The target is a bacterial DUF4276 family protein.

Target sequence: MIIGILAESDNDSEPIKEIVNTILKPHISTIRFITYESGTGIFNDMLKASKLFFNAEPSCDIALYLNDLDNQPERCRKIRKWATTYCSKNPSKIIIVGCPDPTFEQWFINEENSIKKVLNLNSSNPLPYTGLHPKSRLENMIYKNTDITISKKNAYIDIAKNLNMSLLIKKDKSFKRFYDDLMKGFDSFKRSN

Starting minibinder sequence: SLKTLKKLLVQAAESSDPAKYYPAIAKEAPEFLKTATPDDIRFLVEHMELVAKAAKEAGKNKQ

Here is the predicted structure of the unmutated complex.
């Protein structure tokens, strides 16, 4: 199975591979990923990314569009409407939209146990820096608790590998919706193969 | 690099003597600002507030 990922940066696309692998691994042995990092918001790149994913040889079976909500629910509504319209015109194509609320880092923060394990924080203490924006909060924890040679991306990958998905589904509504949509898209893929 | 300044800001914000980090912060700031994204600028602003708070507490301890 091949999954195309459209995201803003590799700080999103790389850890989301680990999350998808963990969720789908009980159901499929091998997943190949093709990524498109937009560098900004993904809205202007959705058509270009869809062409890259679905018109290539071999083509992607599923496209995943990942976009932070950022207190702008209109952005995710527009992306979902675009995806619904595209799939209505291309009924064999499967597009899944993830809209982390307010940002991707909040998924890690709400599960919290993986952050504590990866960064060697005390498991009985709440996560620090509650007054910071989620992106800054997680970066602060990484930069305080890791060697200067550890990249933000690699820390995100390690945190993603250690997530408890059942706990995260209960703790984060935006993740639950992503999970439900991912499983629905995977079921549609299996019916066509 | 962006990471170098961010680490210095974290260290200064939690230091009992934040001023010892000011020369290193000043040295790194020009390069940071050349490539900083809006997210990086938010990090900077948030941490400058934390550093200022730590510096105020350090000044109380000298009295």

All structures and outcomes here are computed predictions, plausible but unverified by measurement.

## Step 1: Val10

Problem: With the starting binder as our reference, is p.Val10Lys likely to strengthen binding?

Solution: No, it probably weakens it greatly. Val10, on binder helix 1, rests against target Asn140 and Lys144, whereas the variant finds no reliable placement. A long, positive side chain may crowd this spot and repel Lys144. Valine stays.

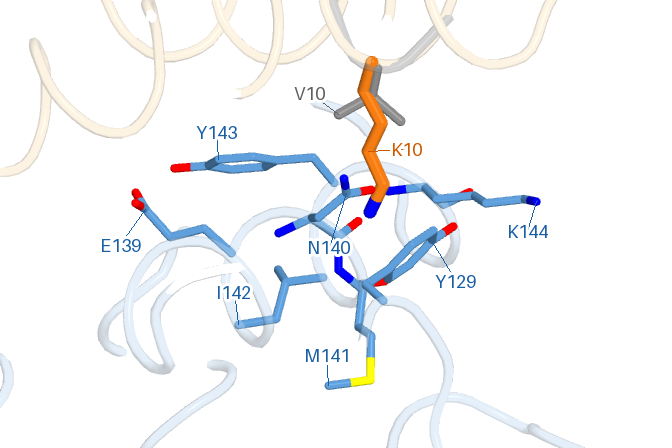
p.Val10Lys overlaid on the reference near target Asn140, Tyr143 and Lys144, with the old side chain gray, the new one orange and target residues blue. Dashes in these pictures mark polar contacts in a single prediction; the description keeps to bonds found in a majority of the models.

## Step 2: Arg42

Problem: Would you keep the p.Arg42Lys variant or drop it?

Solution: Drop it; predicted binding suffers. Arg42, on binder helix 3, lies against target His133, and with lysine the docking becomes uncertain. The charge is preserved, so arginine's reach or its flat guanidinium group may be what suits the histidine ring.

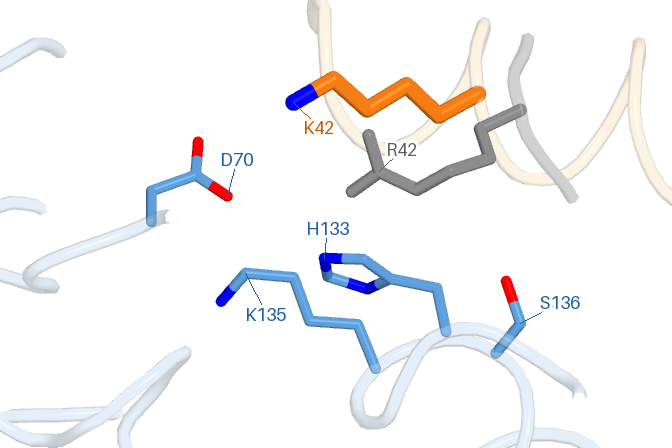
p.Arg42Lys beside target His133, Lys135 and Ser136.

## Step 3: Lys6

Problem: What do you predict p.Lys6Ile does to target engagement?

Solution: Probably much weaker engagement. Lys6, on binder helix 1, touches target Tyr143 and forms a salt bridge with Glu139. The isoleucine variant has no convincing bound arrangement, plausibly because a short, branched hydrocarbon cannot pair with that acid. Lysine stays.

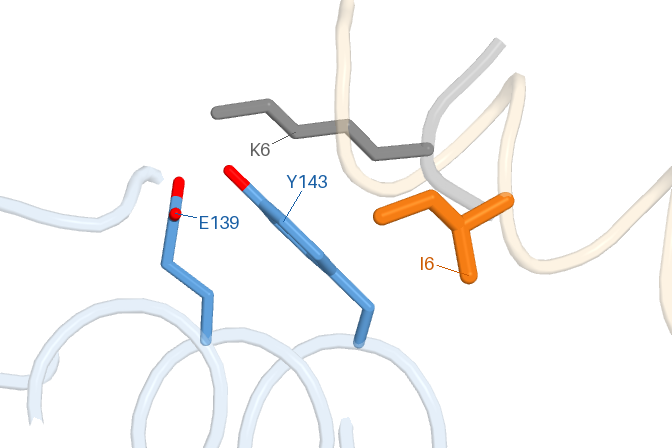
p.Lys6Ile overlaid on the reference, with target Glu139 and Tyr143.

## Step 4: Lys6

Problem: Judge the p.Lys6Asp variant: does binding to the target drop?

Solution: Yes, it is predicted to drop sharply. An acid replaces the lysine that pairs with target Glu139, likely turning attraction into repulsion. No dependable complex emerges, and the reference stands.

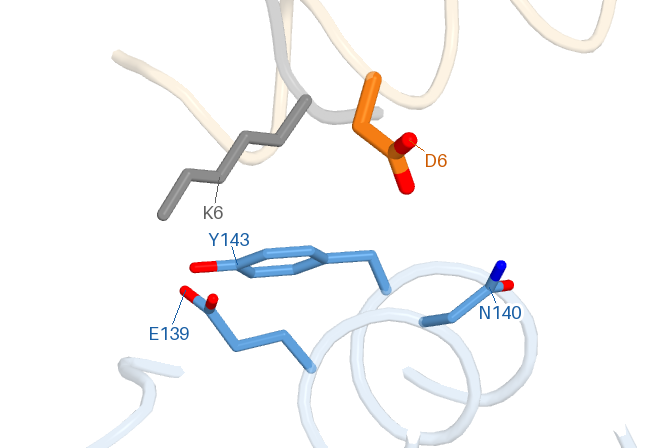
p.Lys6Asp overlaid on the reference, with target Glu139, Asn140 and Tyr143.

## Step 5: Lys6

Problem: Can you tell me what p.Lys6Arg does to affinity for the target?

Solution: It lowers predicted affinity severely. Arginine could in principle preserve the salt bridge to target Glu139, yet the binder's placement becomes unreliable. Together with isoleucine and aspartate, this suggests that the site beside target Tyr143 needs lysine's slender shape as well as its charge. We retain lysine.

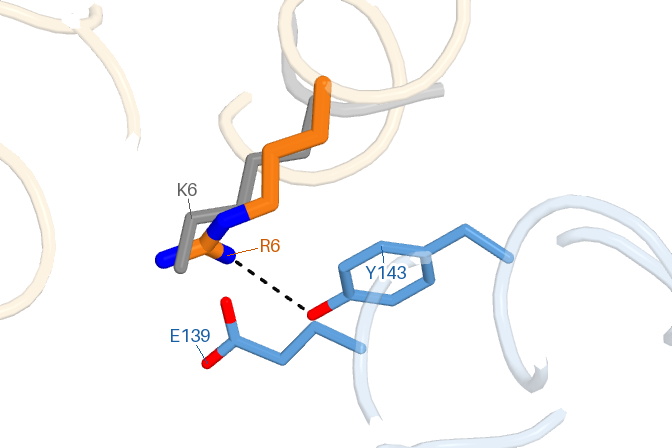
p.Lys6Arg beside target Glu139 and Tyr143.

## Step 6: Asp39

Problem: Is p.Asp39Phe likely to strengthen binding?

Solution: No, it probably weakens it a great deal. Asp39, on binder helix 3, sits against target Lys135, while the variant has no trustworthy docked position. A small acid may suit that positive neighbor better than a bulky ring does, even without a salt bridge. Aspartate stays.

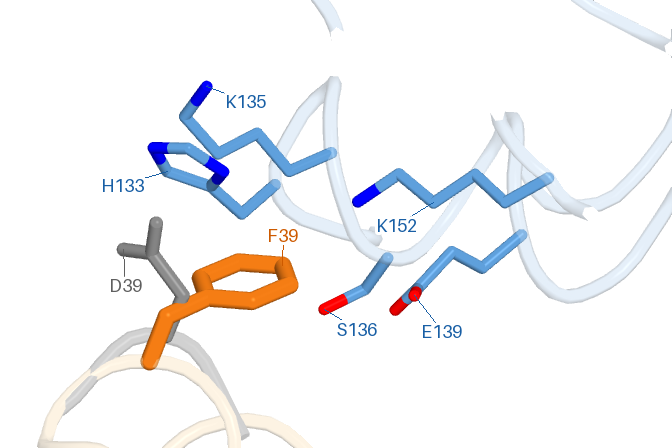
p.Asp39Phe near target His133, Lys135 and Glu139.

## Step 7: Leu50

Problem: Would you keep the p.Leu50Phe variant or drop it?

Solution: Drop it; modelled binding suffers. Leu50, on binder helix 3, only grazes target Leu132. A larger hydrophobic group might seem able to close the gap, but phenylalanine leaves the binding arrangement uncertain, perhaps because its rigid ring fits poorly.

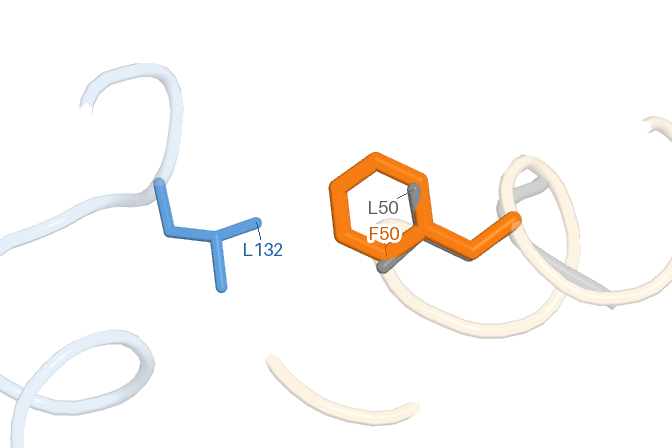
p.Leu50Phe beside target Leu132.

## Step 8: Lys7

Problem: What consequence do you predict from p.Lys7Arg for target engagement?

Solution: Probably little change. Lys7, on binder helix 1, contacts target Tyr143 and Ile148 and hydrogen-bonds to the Asp147 backbone. Arginine still touches Tyr143 and bonds to its backbone instead, while binder His47 loses its packing against target Asn140. The exchange appears roughly even, so the reference stands.

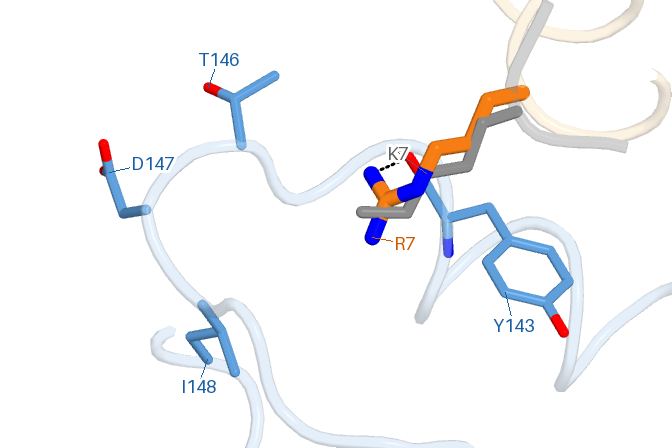
p.Lys7Arg near target Tyr143, Asp147 and Ile148.

## Step 9: Lys7

Problem: Judge the p.Lys7Ser variant: does binding drop?

Solution: No, predicted binding holds about steady. Serine gives up lysine's contacts but hydrogen-bonds to the backbone of target Tyr143. Lysine, arginine and serine all reach the target backbone, so neither length nor charge seems essential here. With no clear gain, Lys7 remains.

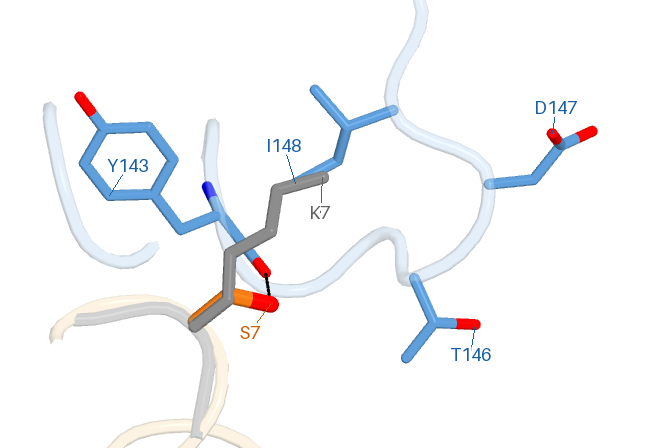
p.Lys7Ser near target Tyr143, Asp147 and Ile148.

## Step 10: Lys3

Problem: What does p.Lys3Glu do to affinity for the target?

Solution: It raises predicted affinity. Lys3, on binder helix 1, touches target Tyr143 and Ile148 and hydrogen-bonds to the Ile148 backbone. Glutamate keeps the Tyr143 contact and bonds to the backbone of target Lys152, whose amide can donate to a carboxylate.

Meanwhile, binder Lys7 takes over the Ile148 backbone bond, and binder Phe43 gains contact with Tyr143. The benefit may come from this wider rearrangement. The variant becomes the reference.

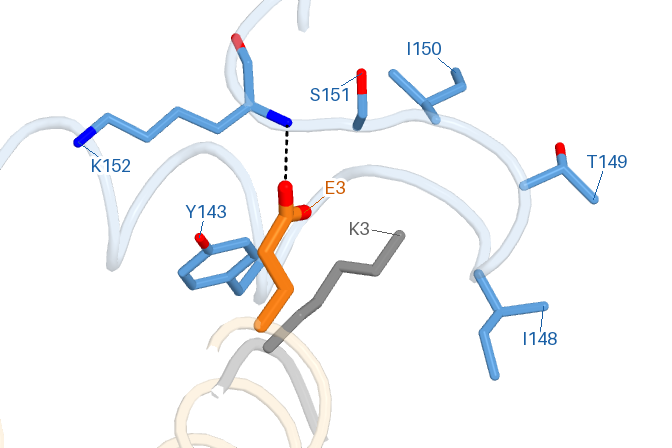
p.Lys3Glu near target Tyr143, Ile148 and Lys152.

## Step 11: Lys6

Problem: With Glu3 in place, is p.Lys6Asp likely to strengthen binding?

Solution: No, it probably weakens it drastically again. Binder Lys6 now lies near target Lys152, a like charge, which makes an acid look tempting. But Lys6 still pairs with target Glu139 and touches Tyr143, and the aspartate variant cannot be placed reliably. Those contacts apparently outweigh the repulsion, and lysine stays.

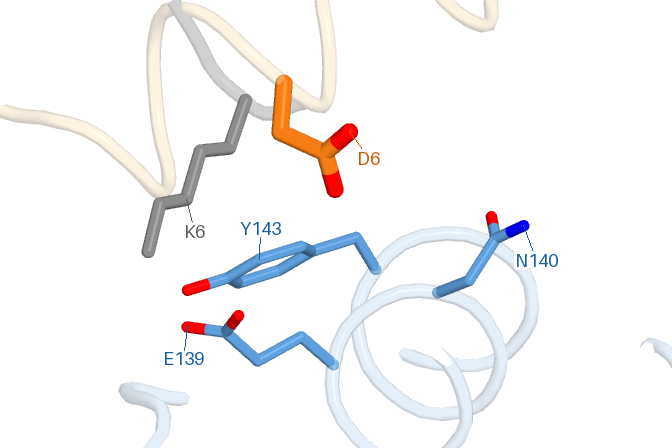
p.Lys6Asp overlaid on the reference, with target Glu139, Asn140 and Tyr143.

## Step 12: His47

Problem: Would you keep the p.His47Asn variant or drop it?

Solution: Keep it; predicted binding improves greatly. His47, on binder helix 3, presses against target Asn140 and hydrogen-bonds to it, whereas asparagine only brushes it. Elsewhere, binder Phe43 gains contact with Asn140 and binder Leu50 with target Tyr129, although binder Glu3 loses its bond to target Lys152.

The smaller side chain may let its neighbors settle onto the target, so a mutation's own contacts can be a poor guide to its effect. This is our new reference.

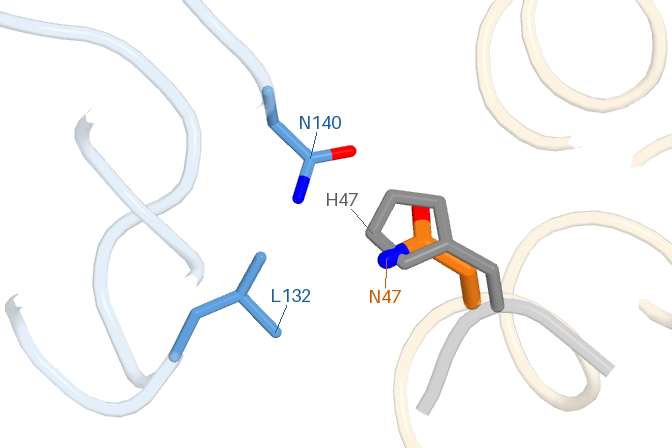
p.His47Asn beside target Leu132 and Asn140.

## Step 13: Phe43

Problem: How do you predict p.Phe43Tyr affects target engagement?

Solution: Probably far weaker engagement. Phe43, on binder helix 3, nestles among target Ser136, Glu139, Asn140 and Tyr143. Tyrosine adds only a hydroxyl, yet no convincing complex results. That group may lack room, or be buried without a partner. Phenylalanine stays.

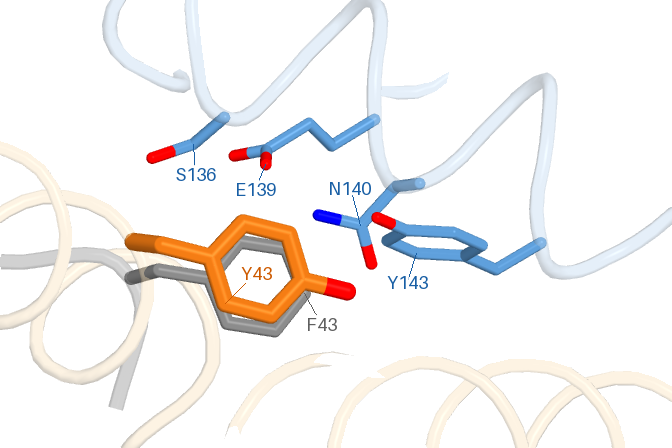
p.Phe43Tyr overlaid on the reference, with target Ser136, Glu139, Asn140 and Tyr143.

## Step 14: Ala29

Problem: Judge the p.Ala29Leu variant: does binding to the target drop?

Solution: No, predicted binding climbs. At this position on binder helix 2, neither alanine nor leucine makes lasting contact with the target, so contacts do not explain the gain. Better packing within the binder is one conjecture. Leu29 joins the reference.

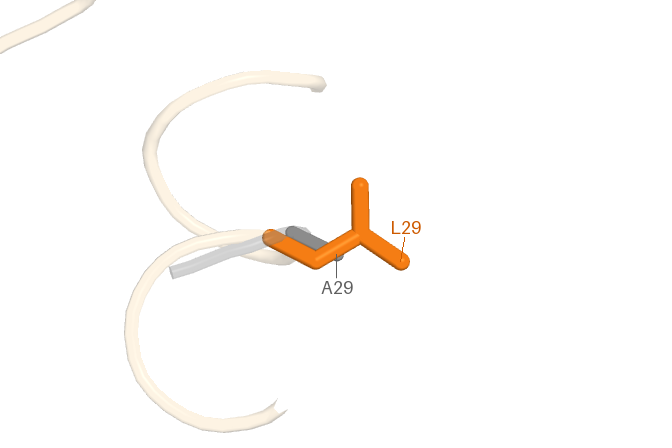
p.Ala29Leu, with no target residue near enough to be drawn.

## Step 15: Glu46

Problem: Can you tell me what p.Glu46His does to affinity?

Solution: It lowers predicted affinity sharply. Glu46, on binder helix 3, touches target Leu132 and hydrogen-bonds to Ser136 and the His133 backbone. Histidine retains only the Leu132 contact. The lost bonds likely explain the fall, since a carboxylate readily accepts them from a hydroxyl and a backbone amide together. Glutamate stays.

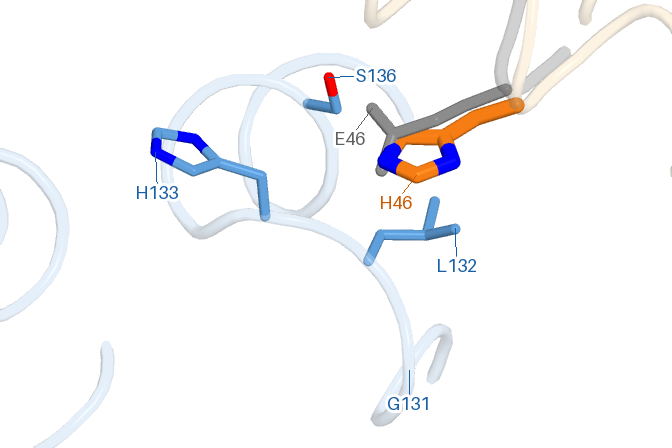
p.Glu46His near target Leu132, His133 and Ser136.

## What this target wants

The best design carries p.Lys3Glu + p.Ala29Leu + p.His47Asn. It is predicted to bind far better than the starting binder, with a confidently modelled interface.

Final sequence: SLETLKKLLVQAAESSDPAKYYPAIAKELPEFLKTATPDDIRFLVENMELVAKAAKEAGKNKQ

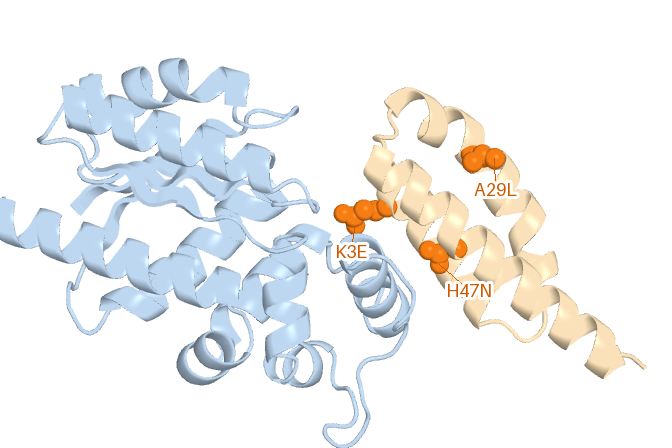
The final complex, with the target pale blue, the binder pale orange and the side chains changed from the start as orange spheres.

On binder helix 1, the predictions favor lysine at position 6 against target Glu139 and Tyr143, a compact valine at 10, and glutamate over lysine at 3. Position 7 tolerates the hydrogen-bond donors tried. Binder Glu14 bonds to target Tyr129 and Lys144, though no step tests its importance.

On helix 3, they favor Asp39 beside target Lys135, Arg42 against target His133, and Glu46 bonding to target Ser136 and the His133 backbone. Phe43 supplies a plain aromatic ring against the target helix. A small polar Asn47, which hydrogen-bonds to target Asn140 in the final model, accompanies Leu50 resting on target Tyr129. Away from the interface, leucine is favored over alanine at 29.

The predictions disfavor lysine at binder position 10, phenylalanine at 39 or 50, histidine at 46, and every replacement tried at 6. They also caution against trusting conservative swaps, since p.Lys6Arg, p.Arg42Lys and p.Phe43Tyr all weaken modelled binding.